# Fitting an Antibody to an Arginine-Rich Site on VapC

How does a binder cover a surface where positive charges sit beside greasy side chains and exposed backbone? Burying a charge costs favorable interactions with water, while nonpolar groups benefit from being covered. This site on ribonuclease VapC from Jiangella presents both within one helix and its neighboring strand and loops. The binder is an antibody Fv. Every structure and binding outcome here comes from computational prediction, not measurement.

Target sequence: MIIVDASVVAEALRDHTSGYMSVLMTGEAAAPAHVDAEVLSVLRGLVRGGHLKGEDLPAYVEALATAPIDRLDVPVLLSTAVTMFDNLSAYDALYVAAAMHHDARLATRDRGMAQIASRLGVPLVAVT

Starting antibody: VH: QVQLQESGAELVRPGASVKLSCKASGYTFTYFLLNWVKQRPGQGLEWIGNIFPGDGETNYNQKFKDKATLTVDKSSNTAYIQLSSPTSEDSAVYYCTRAYNARTYWGQGTTLTVSA VL: DIQLTQSPALMSASPGEKVTMTCSASSSGGLKYWYQQKPRSSPKPWIYLASNLASGVPARFSGSGSGTSYSLTISSMEAEDAATYYCQQDSSSSSTFGGGTKLELK

In silico complex, binder last:
């Protein structure tokens, strides 16, 4: 199992030739269920910033909805996630908590999340 | 068993670039960050920076950004620290460390002496 | 960067005495760790995540604290406890060590 965060998922959707898409296509990708809301927020920001066309959003949403990502329950992660709040946002802490709870590796583009996760013993995924 | 085997003691002249090594074994080298730490004689510990061997990305303590360069060789499971333009202030023991929550694995340390 | 200030820099204790040393952070944040170091040796993991004993650490040791104030306590000093103790923080951006507390046997 490889936990993916919104940064990985969003980049995979934008560039299908990237190593991030390869992570999703392993069949081992999973994320806490809040990932879909975070990716929607990233896509909204990209459209408002002029980096994506609003007319392309339906295709990105369909790709997200059908992407081979296992959505994990959030409530079981909450008590672990709060232990990280001095270092990570609640949203970021849930990805690290999921990796700890499921004994999984973490794929993220966020160096701060990677540092905390590695210190806590979560193995990381290198994406080329 | 996780082991971090550092290179032997070094004696260098001021200005002569030096490269210290740390060979990792007993775990998957590319999965975890590896840190470097400096300790001057009779003084405390200073974090220099870290590197992710999986992608080679680094994070430096600002104090060392222009002094130290961290690299890895994935094929030999070896991390390196290169010190540019060494001075007597760079004379110290240099540790490589791999943090893992309950266990932080430390190399034995490499003593660098920069002589006049 | 989160700065760590350890107090006292130097202390002594007789066998059986309770020992407490402190680590103060300039701001909240960072995962907190303690190390024991004896002369000519690498630092040893001692306490992780502020309050958990590392493997092989005697039960007379304890760690506590949150936010900006952390402590290491020895309930009853033993001769082998004479060493220098360092606190460390690991944040999302940096790692920092305290200046150390040298504990001597009186």

Residues are numbered sequentially along each chain, not by an antibody convention. At the start, the first heavy-chain loop lies along target Gly121 to Leu124 and reaches Arg105, while both antibody chains surround target Arg119. Each candidate is made from the running best and compared with it.

## The heavy-chain face and its light-chain neighbors

What happens with heavy-chain Leu33→Tyr and Phe52→Asp together?

Prediction: The pair is expected to reduce affinity. Tyr33 keeps leucine's contacts, adds packing on target Ala114 and hydrogen-bonds to target Arg111. Asp52 forms a salt bridge with that arginine but gives up phenylalanine's cover of target Leu124, Val125 and Ala126. Uncovering this nonpolar stretch may outweigh the gains.

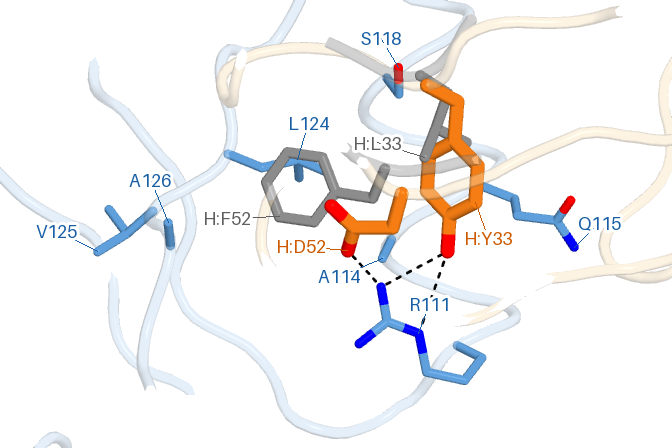
Heavy-chain Leu33→Tyr and Phe52→Asp near target Arg111, Gln115 and Leu124, with old side chains gray, new ones orange and target residues blue. Each close-up shows one of several predicted models, with close polar atoms joined by dashes; the description keeps to bonds found in a majority of the models.

How about heavy-chain Tyr31→Pro with light-chain Tyr33→Leu?

Prediction: Affinity is expected to fall sharply. The heavy-chain tyrosine hydrogen-bonds to and rests against target Arg105, and the light-chain tyrosine does the same with target Arg119. Neither replacement can offer such a side-chain bond, but the candidate cannot be placed reliably on the target, so its contacts are unknown.

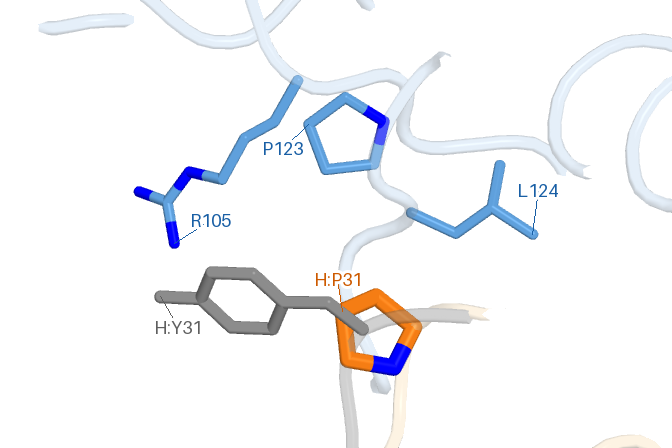
Heavy-chain Tyr31→Pro with target Arg105, Pro123 and Leu124.

What if heavy-chain Leu33→Tyr comes with heavy-chain Glu57→Trp and light-chain Ser93→Tyr?

Prediction: This combination is expected to enhance affinity, and it becomes the running best. Heavy-chain Tyr33 again adds target Ala114. Trp57 trades a salt bridge with target Arg111 for packing against it, and Tyr93 covers target Arg111 and Gly112, where serine only grazes Gln115. Aromatic rings suit arginine's flat end and hydrocarbon stem, which may explain the gain, though no single change can take the credit.

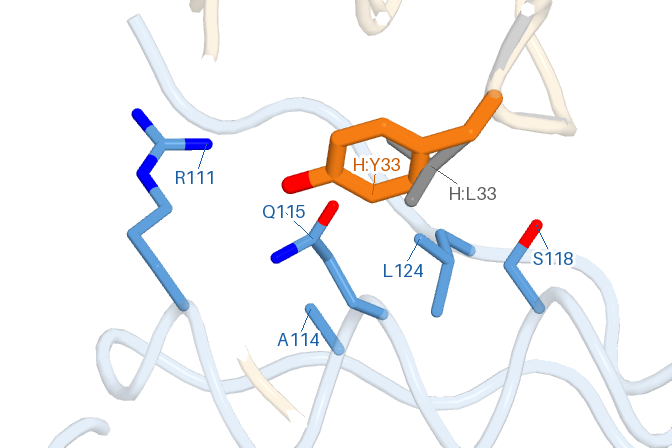
Heavy-chain Leu33→Tyr with target Ala114, Gln115, Ser118 and Leu124.

What follows from heavy-chain Asn50→Ser and Asn59→Tyr?

Prediction: Reduced affinity is expected. Both asparagines hydrogen-bond to target Gln115, whereas Ser50 has no lasting contact and Tyr59 only brushes it. The light chain gains some hydrogen bonds nearby and loses another, which apparently does not make up for amides well matched to glutamine.

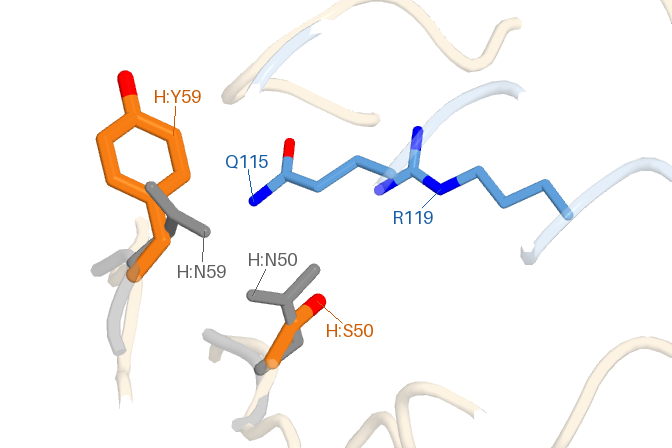
Heavy-chain Asn50→Ser and Asn59→Tyr with target Gln115 and Arg119.

## Around target Arg105 and the helix

How does heavy-chain Tyr31→Glu fare alone?

Prediction: It is expected to enhance affinity and is carried forward. Glu31 keeps the packing on target Pro123 and the backbone-to-backbone hydrogen bond with target Leu124. A salt bridge replaces tyrosine's hydrogen bond and packing with target Arg105. Since nothing else is changed, charge pairing is the likely reason.

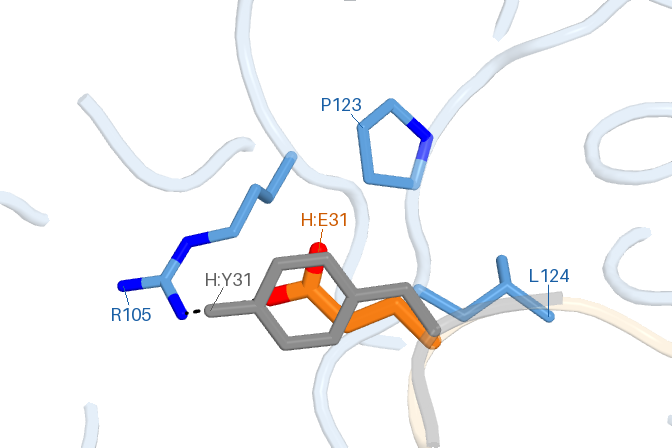
Heavy-chain Tyr31→Glu with target Arg105, Pro123 and Leu124.

And heavy-chain Glu31→Ile together with light-chain Gly30→Ser?

Prediction: These changes are expected to reduce affinity greatly. Ile31 still meets target Pro123 and Leu124 but cannot pair with Arg105. Ser30 keeps the backbone bond to target Asn87 and adds a hydrogen bond to the backbone of target Thr83. The missing salt bridge is a plausible cause, although the backbone bond from light-chain Ser91 to target Gln115 also disappears.

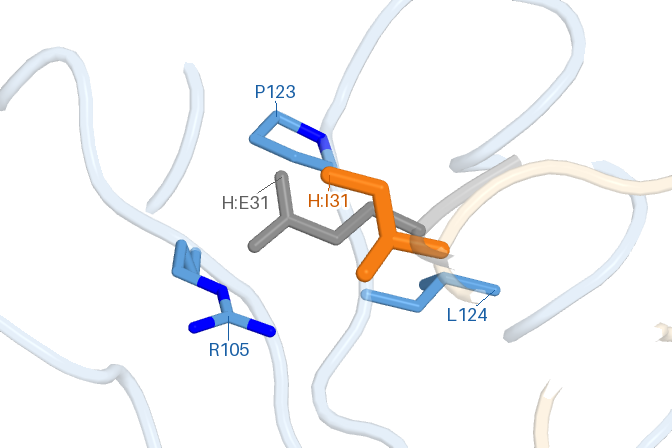
Heavy-chain Glu31→Ile with target Arg105, Pro123 and Leu124.

What does light-chain Ser92→Ile do?

Prediction: It is expected to reduce affinity. Isoleucine keeps serine's contact with target Gly112 and also reaches target Ile116, yet neighboring light-chain Ser91 loses its backbone bond to target Gln115. The branched side chain may shift the loop, costing more than the added packing returns.

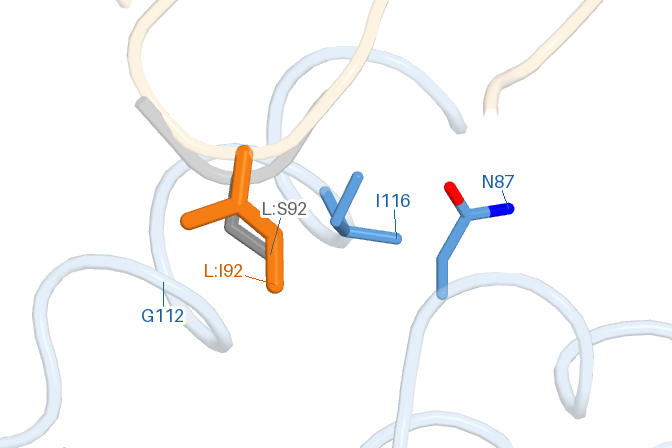
Light-chain Ser92→Ile with target Asn87, Gly112 and Ile116.

Where do heavy-chain Trp57→Asp and Asn101→Gly lead?

Prediction: Affinity is expected to stay about the same, so the running best stands. Asp57 still lies against target Arg111 and adds a salt bridge. Position 101 makes only glancing contact around target Leu120 either way. Heavy-chain Asn59 and Thr104 lose their hydrogen bonds to the target, so gains and losses may cancel.

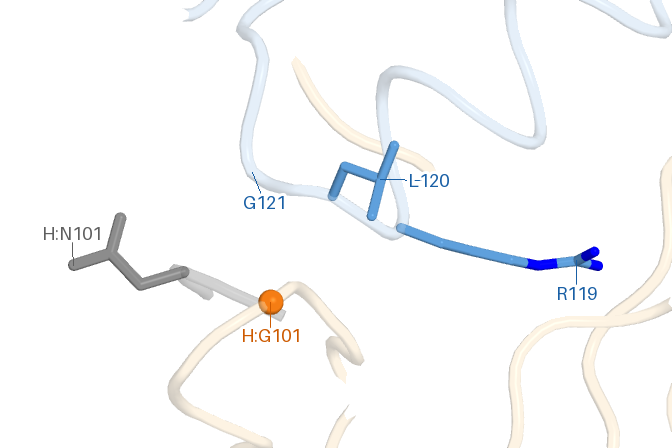
Heavy-chain Asn101→Gly with target Arg119, Leu120 and Gly121.

What about heavy-chain Thr30→Tyr with Trp57→Pro?

Prediction: A large reduction in affinity is expected. Thr30 only skims target Leu124 and Ala126, and Tyr30 finds no steady partner. Pro57 hardly reaches target Arg111, which loses both the tryptophan cover and a salt bridge from heavy-chain Asp55. Proline may also distort the loop, though the two changes cannot be separated.

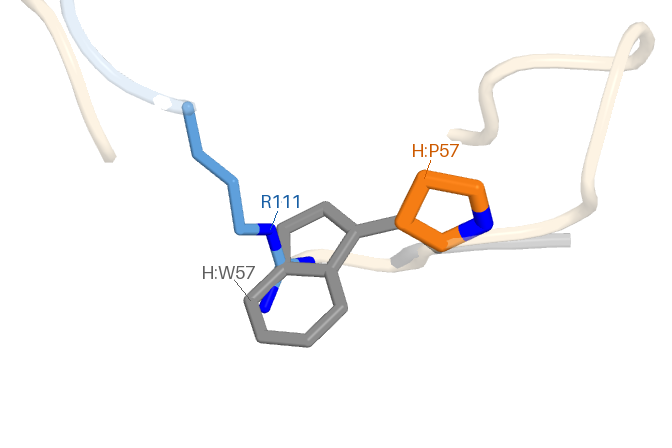
Heavy-chain Trp57→Pro with target Arg111.

How does the site respond to heavy-chain Glu31→Arg?

Prediction: This single change is expected to reduce affinity sharply. Arg31 retains the contacts with target Pro123 and Leu124 and even packs against target Arg105, but the salt bridge gives way to neighboring positive charges. Repulsion is the natural inference, and it agrees with glutamate outperforming tyrosine here.

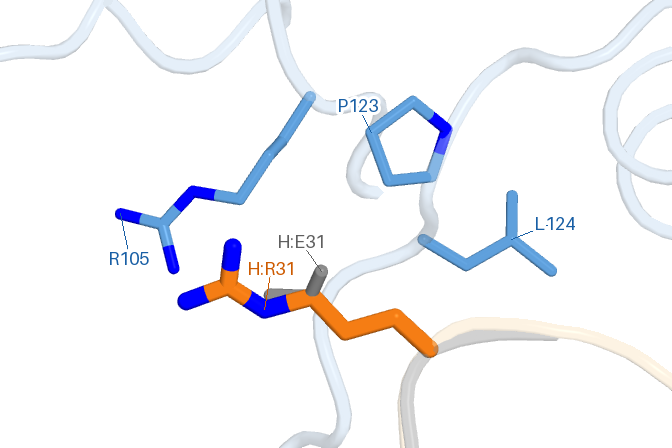
Heavy-chain Glu31→Arg with target Arg105, Pro123 and Leu124.

## The second and third heavy-chain loops

What comes of heavy-chain Asn50→His, Gly54→Ile and Thr104→Tyr?

Prediction: Together they are expected to reduce affinity greatly. In the running best, Asn50 hydrogen-bonds to target Gln115, Thr104 does so to target Arg119, and Gly54 sits lightly by target Ala126 and Thr128. Every replacement is larger, so crowding is possible, but no trustworthy binding arrangement emerges to show it.

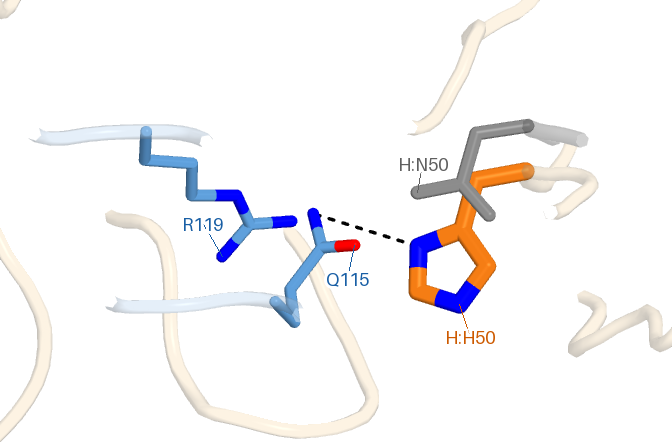
Heavy-chain Asn50→His with target Gln115 and Arg119.

What if the only change is heavy-chain Gly54→Phe?

Prediction: Affinity is expected to drop steeply. Where glycine scarcely meets the target, the ring lies against target Ala126, Val127 and Thr128. Light-chain Ser91 loses its bond to target Gln115 while light-chain Tyr93 gains one to target Gly112. These contacts do not explain so large a loss; the loop may need a backbone shape that glycine adopts most easily.

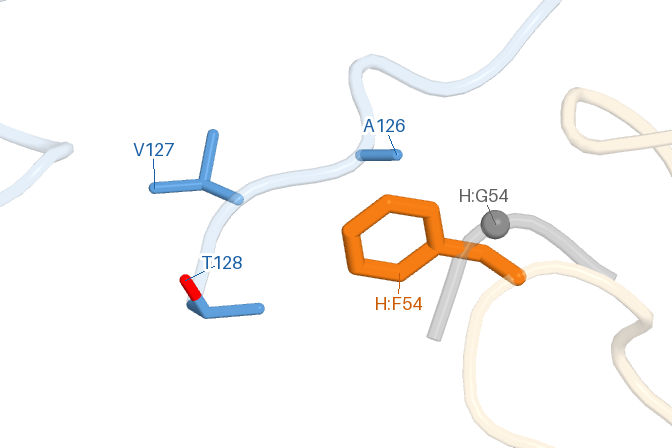
Heavy-chain Gly54→Phe with target Ala126, Val127 and Thr128.

How do heavy-chain Phe52→Leu and Tyr100→His fare?

Prediction: Enhanced affinity is expected, and both changes join the running best. Leu52 stays on target Leu124 but releases Ala126, while His100 rests on target Gly121, where Tyr100 by now has no steady contact. Heavy-chain Asp55 leaves target Arg111, packs against target Ala126 and hydrogen-bonds to the backbone of target Val127. A smaller, still nonpolar residue at 52 may let the loop settle against the target's tail, although histidine could also contribute.

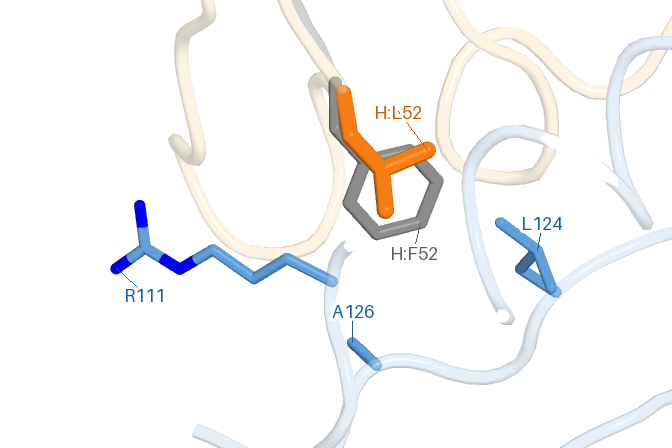
Heavy-chain Phe52→Leu with target Arg111, Leu124 and Ala126.

## The target's tail and the pocket around target Arg119

What results from heavy-chain Thr30→Arg and Asp55→Ile with light-chain Leu31→Phe?

Prediction: The candidate is expected to reduce affinity. Arg30, like threonine, hardly meets the target. Ile55 keeps the packing on target Ala126 but loses aspartate's hydrogen bonds to target Val127 and Thr128. Phe31 holds target Ile116 and Leu120 but leaves Arg119, which exchanges a hydrogen bond from light-chain Gln88 for one from light-chain Tyr33. Either the tail or the pocket could account for the loss.

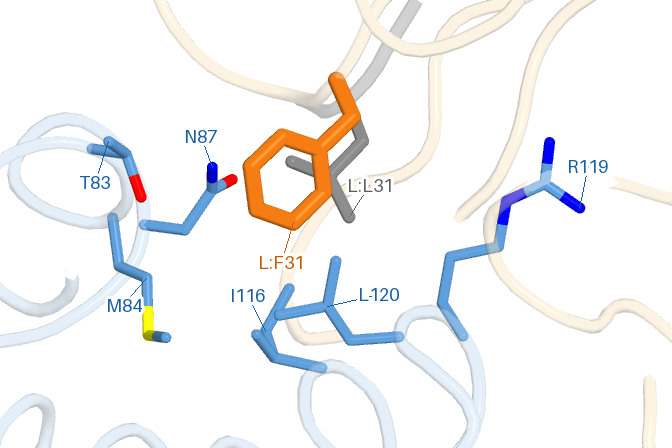
Light-chain Leu31→Phe with target Ile116, Arg119 and Leu120.

Suppose light-chain Leu31→Phe comes instead with light-chain Tyr33→Lys and heavy-chain Phe32→Leu?

Prediction: Much lower affinity is expected. Leu32 keeps target Gly121 and Pro123 but loses Val122. Phe31 gains target Met84 and Asn87 while again leaving Arg119, and Lys33 only grazes that arginine, which tyrosine had covered. Swapping an aromatic wall for a positive charge probably suits this pocket poorly, though heavy-chain Asp55 also loses contacts with the tail.

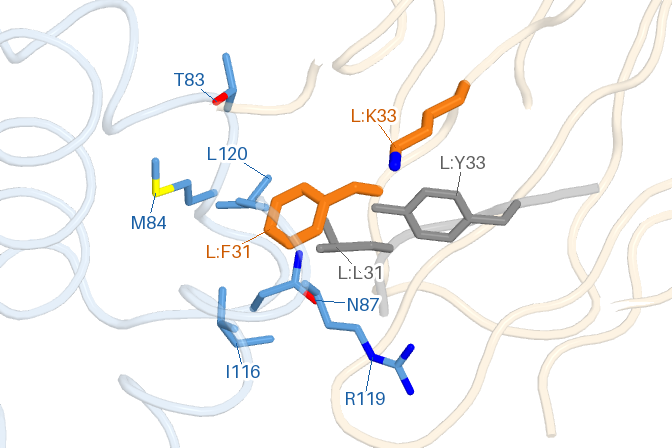
Light-chain Leu31→Phe and Tyr33→Lys with target Met84, Asn87, Ile116, Arg119 and Leu120.

What do heavy-chain Phe32→Tyr and Asp55→Asn bring?

Prediction: They are expected to leave affinity essentially unchanged, and neither is kept. Tyr32 covers target Gly121 and Pro123 but no longer Val122. Asn55 stays against target Ala126 without aspartate's hydrogen bonds to the tail. Those bonds may therefore matter less than they appear to, unless the tyrosine compensates.

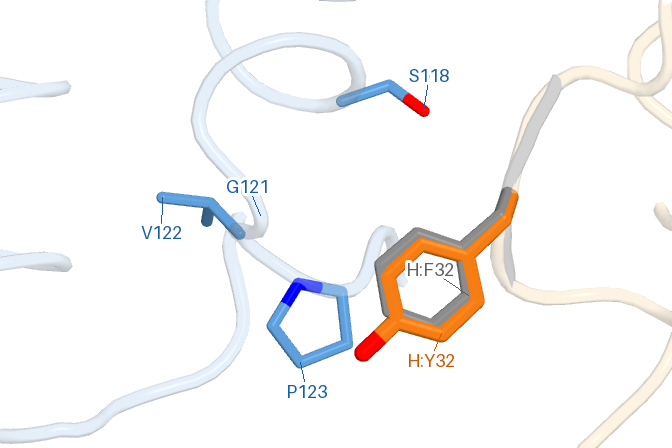
Heavy-chain Phe32→Tyr with target Ser118, Gly121, Val122 and Pro123.

## The whole interface

The overall best carries heavy-chain Tyr31→Glu, Leu33→Tyr, Phe52→Leu, Glu57→Trp and Tyr100→His, plus light-chain Ser93→Tyr. Its interface is modelled with confidence, and its expected affinity is far above that of the starting antibody.

Final antibody: VH: QVQLQESGAELVRPGASVKLSCKASGYTFTEFYLNWVKQRPGQGLEWIGNILPGDGWTNYNQKFKDKATLTVDKSSNTAYIQLSSPTSEDSAVYYCTRAHNARTYWGQGTTLTVSA VL: DIQLTQSPALMSASPGEKVTMTCSASSSGGLKYWYQQKPRSSPKPWIYLASNLASGVPARFSGSGSGTSYSLTISSMEAEDAATYYCQQDSSYSSTFGGGTKLELK

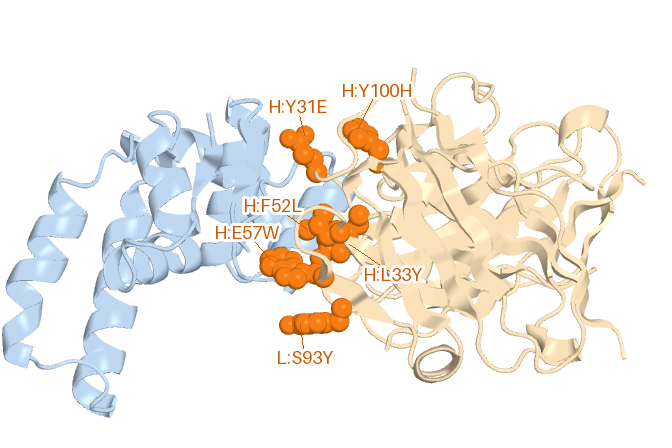
The final complex, with the target pale blue, the antibody pale orange and side chains that differ from the start as orange spheres.

So what does this target want? The predictions most clearly favor an acidic side chain at heavy-chain 31, facing target Arg105. They also favor preserving the pocket around target Arg119, where light-chain Asp90 supplies the countercharge, light-chain Leu31 and Tyr33 the walls, and light-chain Tyr35 and Gln88 and heavy-chain Thr104 the hydrogen bonds.

On the evidence of combined changes, they favor aromatics at heavy-chain 33 and 57 and light-chain 93 along the helix, although aspartate may also serve at 57. Asparagines at heavy-chain 50 and 59 appear to suit target Gln115, and a nonpolar residue at heavy-chain 52 suits target Leu124. Near the tail, they favor glycine at heavy-chain 54 and possibly a small polar residue at 55.

The predictions disfavor positive charge beside the target's arginines, bulk at heavy-chain 54, isoleucine at light-chain 92 and, less certainly, proline at heavy-chain 31 or 57. Added packing alone does not ensure a predicted gain: it has to fit the charges and loop shapes around it.